Design review of a nanobody against a Shewanella DUF3224 protein

The site on this Shewanella DUF3224 domain-containing protein posed a mixed chemical problem. It was built mostly of strands, with exposed backbone groups, a cluster of aromatic and aliphatic side chains, and several acidic residues. A binder had to cover the greasy surface while replacing the water it stripped from polar groups. Every structure and binding effect here was computed by a prediction model, and none was measured.

Target sequence: MSDNNIYKGRFQITSWDENTYATMPGGSKQTHAKITQQYDGAVTGDANVNYLMTYLSDDHALFVGFEVINITIGQLNGTLTLQHNGEYQNHIASSNFTVVVDSGTGDFKGSTGQGCFKTADNGQANYALSLSIATT

Starting nanobody: QVQLQESGGGLVQPGGSLRLSCAASGSSISKYLLGWYRQPPGKQREWVATISTKGKTYYADSVKGRFAISRDNAKNTVYLQMNDLKPEDTAVYYCNAMYRWAHSWGQGTQVTVSS

Numbering ran sequentially along each chain, without an antibody scheme. In the starting design, the first lead, the binder's Tyr37, Trp47 and Thr50 hydrogen-bonded to the backbone of the target strand carrying Thr14 and Trp16. Its Arg45, Lys56 and Arg100 paired with target Asp17, Asp40 and Asp121, respectively. In CDR3, Trp101 lay against target Trp16, Met53, Phe63, Tyr88, Ala93, Phe117 and Thr119.

Candidate 1. After Y58N in CDR2, the binder was predicted to hold the target far more loosely than the current lead did. Tyr58 had lain across target Gln12, Thr14 and Gln38, whereas asparagine kept no stable contact and the binder adopted a different pose. A short amide probably could not replace the ring's broad, flat surface.

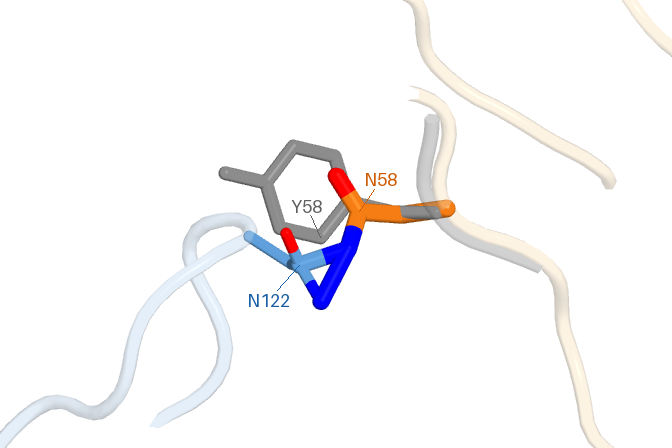
Y58N near target Asn122, with the old binder overlaid on the new pose, the old side chain gray, the new one orange and target residues blue. Dashes in these pictures mark polar contacts in a single prediction; the text counts only contacts that most of the models share.

Candidate 2. A102S in CDR3 was computed to be binding-neutral. Neither alanine nor serine made lasting contact with the target, so the added hydroxyl apparently had nothing to gain or disturb. The change was not kept.

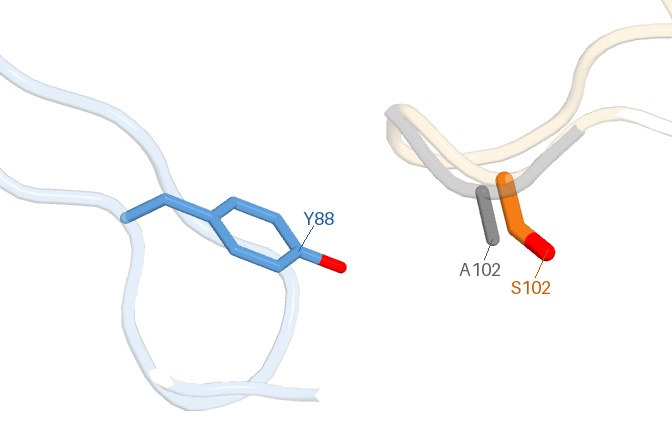
A102S, shown with target Tyr88.

Candidate 3. Following Y58L, predicted affinity fell sharply relative to the current lead. The model could not place the variant reliably, leaving no new contacts to interpret. Leucine was hydrophobic but branched and shorter than tyrosine, which suggested that greasiness alone was insufficient over target Gln12, Thr14 and Gln38.

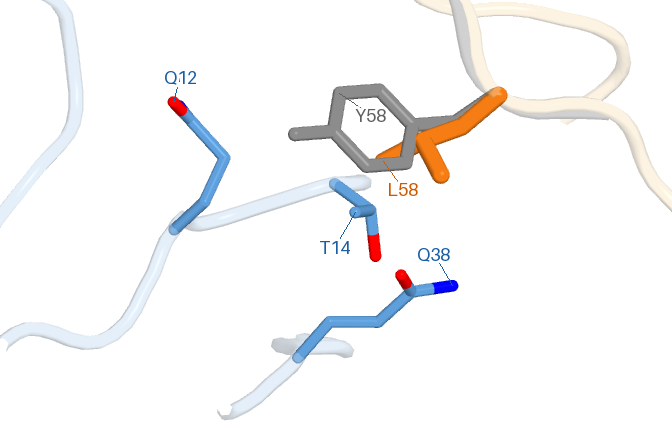
Y58L overlaid on the earlier pose, with target Gln12, Thr14 and Gln38.

Candidate 4. With T50I in CDR2, modelled engagement with the target faded greatly. Thr50 had touched target Thr14 and hydrogen-bonded to its backbone, and the variant had no dependable pose. Isoleucine added bulk and removed the hydroxyl, either of which could have mattered so close to the strand.

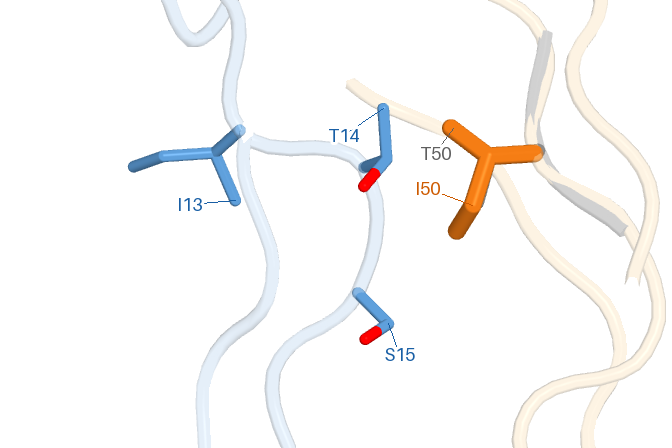
T50I overlaid on the earlier pose, with target Ile13, Thr14 and Ser15.

Candidate 5. After L33T and Y58Q together, the binder was expected to grip much more weakly than the current lead. Leu33 in CDR1 had rested on target Ile13, and Tyr58 on Gln12, Thr14 and Gln38, but no trustworthy arrangement emerged for the pair. Given the earlier results at position 58, losing the ring could have sufficed, so the effect of L33T remained unknown.

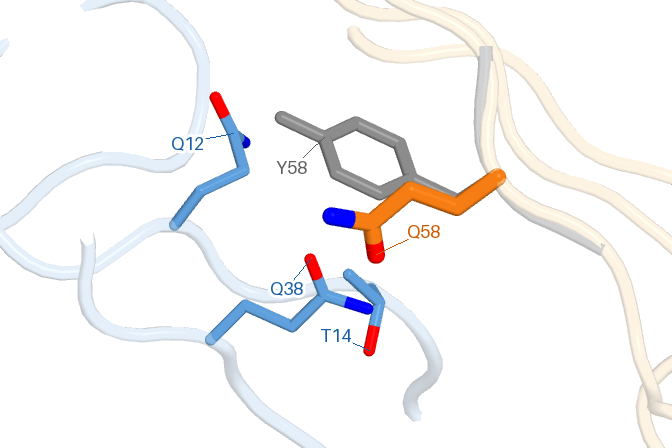
Y58Q overlaid on the earlier pose, with target Gln12, Thr14 and Gln38.

Candidate 6. H103F in CDR3 was a predicted loss for binding. Histidine had both packed against and hydrogen-bonded to target Trp16, while phenylalanine kept only the packing. The binder's Leu33 and Met98 also slipped off target Ile13, and Tyr37 stopped packing on Trp16. The polar ring may have helped seat the surrounding interface.

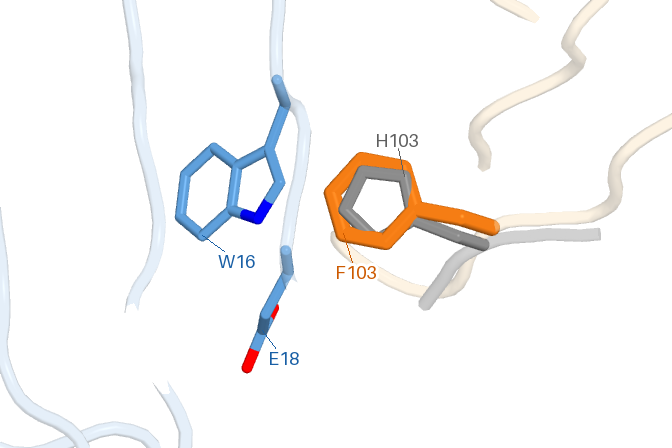
H103F, shown with target Trp16 and Glu18.

Candidate 7. Following S52E in CDR2, computed affinity stayed about level with the current lead. Serine had only grazed target Gln12, and the longer glutamate settled against it. Binder Trp101 picked up target Ile13 as Leu33 lost it. The extra contact brought no net benefit, and the change was dropped.

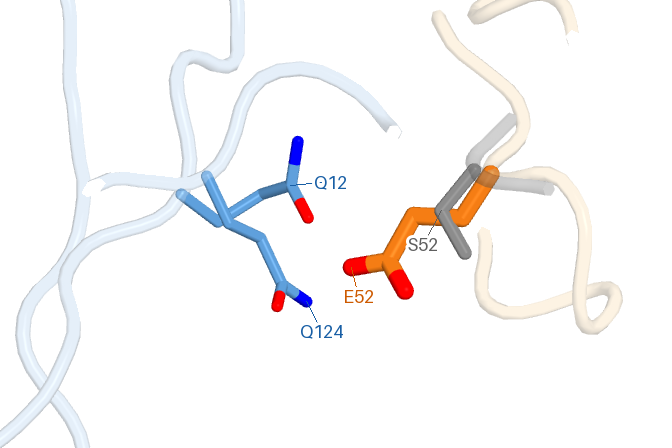
S52E, shown with target Gln12 and Gln124.

Candidate 8. With Y99N in CDR3, modelled engagement intensified. Tyrosine had merely brushed target Asp121, whereas asparagine hydrogen-bonded to the backbone of Asn122. Binder Arg45 gained a bond to the backbone of target Glu18 and Trp101 reached Tyr51, although Met98 left Trp16. A compact amide plausibly suited this polar loop better than a little-used ring. This candidate became the current lead.

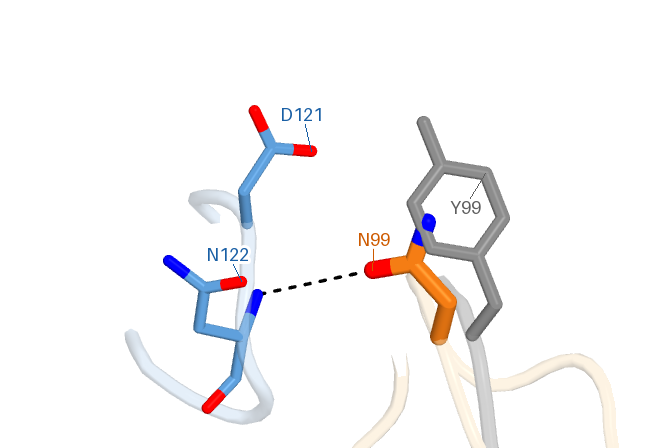
Y99N, shown with target Asp121 and Asn122.

Candidate 9. After W101I and H103G, the predicted hold was far looser than the current lead's. Of the tryptophan's hydrophobic cluster, Ile101 reached only target Trp16 and Tyr88, adding a bond from its own backbone to Trp16. Gly103 lost the histidine's contacts with Trp16, and Arg100 lost its backbone bond to Tyr88. New packing by binder Tyr37, Met98 and Trp105 did not compensate. An underfilled cluster was a likely cause, but the two changes could not be separated.

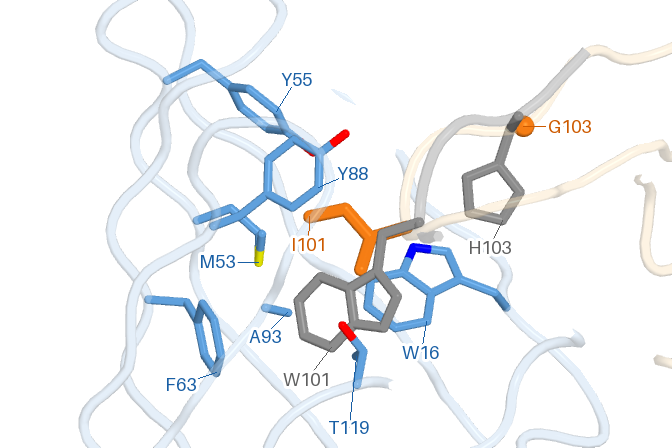
W101I and H103G, shown with target residues including Trp16, Met53, Phe63 and Tyr88.

Candidate 10. T50A was a large computed loss for binding. Alanine could not reproduce the threonine's hydrogen bond to the backbone of target Thr14, and no reliable pose was found. Since a smaller residue fared as poorly as isoleucine, crowding alone seemed an unlikely explanation.

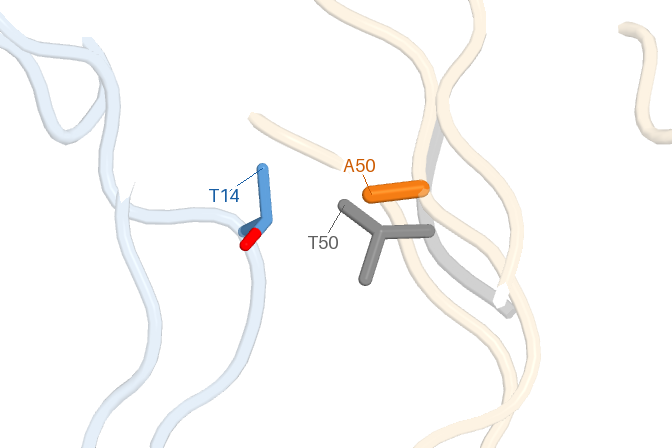
T50A, shown with target Thr14.

Candidate 11. Following T50Y, predicted affinity dropped steeply from that of the current lead. The binder's placement was again uncertain. Tyrosine offered a hydroxyl, but at the end of a long, rigid side chain, probably too far out to serve the backbone of target Thr14.

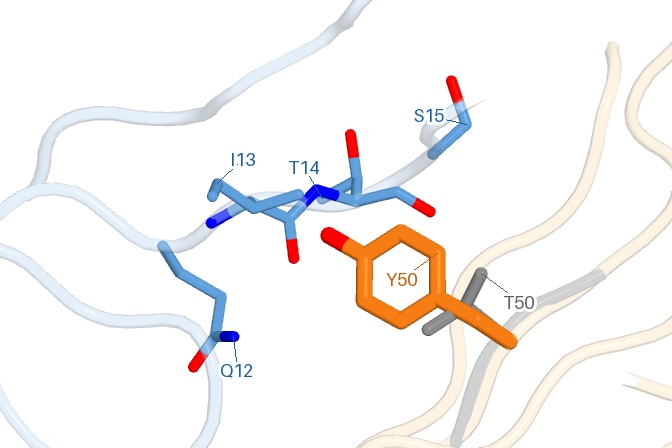
T50Y overlaid on the earlier pose, with target Gln12 through Ser15.

Candidate 12. With T50V, expected engagement faded severely, and the model settled on no credible pose. Valine nearly matched threonine in shape, with a methyl replacing the hydroxyl. This was the clearest indication that position 50 depended on its hydrogen bond to the backbone of target Thr14.

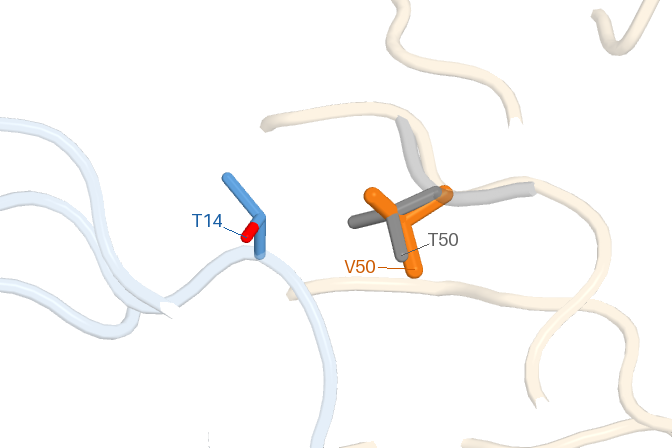
T50V overlaid on the earlier pose, with target Thr14.

Candidate 13. After N99E and H103F, the binder was modelled as holding on much less tightly than the current lead. Glu99 lost the bond to target Asn122 and found no stable partner, while Phe103 again touched Trp16 without hydrogen-bonding to it. Binder Arg45 also lost its bond to Glu18. H103F alone had hurt the earlier lead, and a negative charge near target Asp121 may have added to the cost.

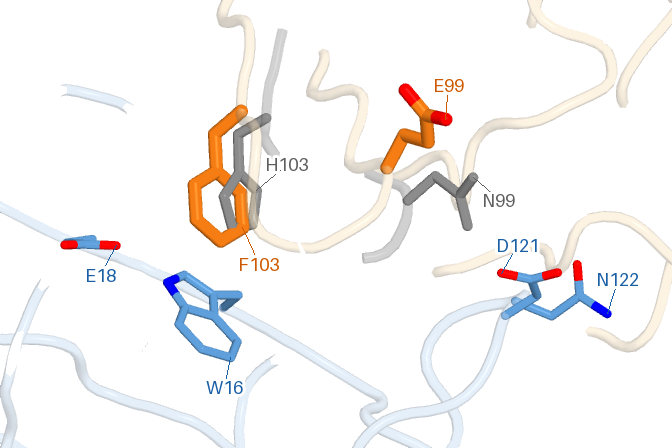
N99E and H103F, shown with target Trp16, Glu18, Asp121 and Asn122.

Candidate 14. N99W with H103I was a predicted loss for binding. Trp99 and Ile103 still touched target Asn122 and Trp16, respectively, but both hydrogen bonds were gone. The binder's salt bridges from Lys56 to Asp40 and from Arg100 to Asp121 also disappeared, although Asn96 gained a bond to the backbone of target Trp16. Packing seemed a poor exchange for these polar contacts, though neither change was tested alone.

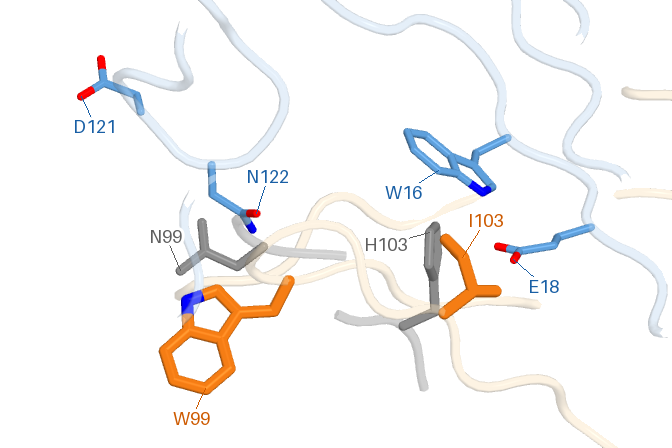
N99W and H103I, shown with target Trp16, Glu18, Asp121 and Asn122.

Candidate 15. Following N99R and R100Y, computed affinity rose above that of the current lead. Arg99 made no persistent contact. Arg100 had hydrogen-bonded to target Tyr88 and His91, touched His91 and Ala120, and paired with Asp121, whereas Tyr100 only packed against His91. Binder Met98 returned to Trp16, and Arg45 lost its bond to Glu18. These contacts did not explain the gain, and neither change could be credited separately. Both were kept.

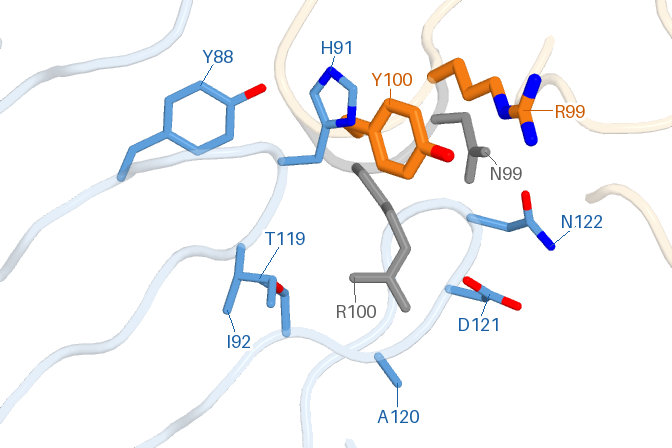
N99R and R100Y, shown with target residues including Tyr88, His91, Asp121 and Asn122.

Candidate 15 was the best design overall, with a confidently modelled interface and far better predicted binding than the start. Its net changes, Y99R and R100Y, simply swapped two neighbouring CDR3 residues.

Final nanobody: QVQLQESGGGLVQPGGSLRLSCAASGSSISKYLLGWYRQPPGKQREWVATISTKGKTYYADSVKGRFAISRDNAKNTVYLQMNDLKPEDTAVYYCNAMRYWAHSWGQGTQVTVSS

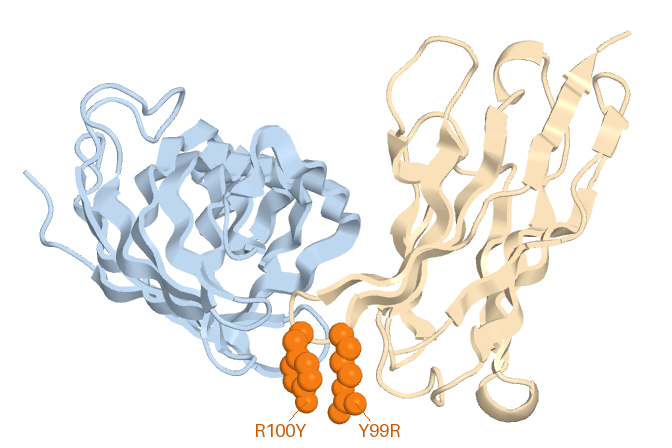
The final complex, with the target pale blue, the binder pale orange and side chains that differ from the start as orange spheres.

The predictions favored a binder that met the target's strand with precisely placed polar groups and covered its hydrophobic cluster with a large ring. That meant threonine at binder position 50 for the Thr14 backbone, tyrosine at 58 across Gln12, Thr14 and Gln38, and histidine at 103 to pack and hydrogen-bond with Trp16. Trp101 made the broadest contact, though it was never changed alone. The backbone bonds from Tyr37 and Trp47 and the salt bridges from Arg45 and Lys56 were present in the final design but untested.

There was room to vary binder positions 99 and 100, where Arg99 with Tyr100 did best even without a salt bridge to target Asp121. Positions 52 and 102 each tolerated a change without benefit. The predictions argued against removing or relocating the hydroxyl at 50, replacing the ring at 58 with an amide or aliphatic group, putting a nonpolar residue at 103, or shrinking 101 and 103 together.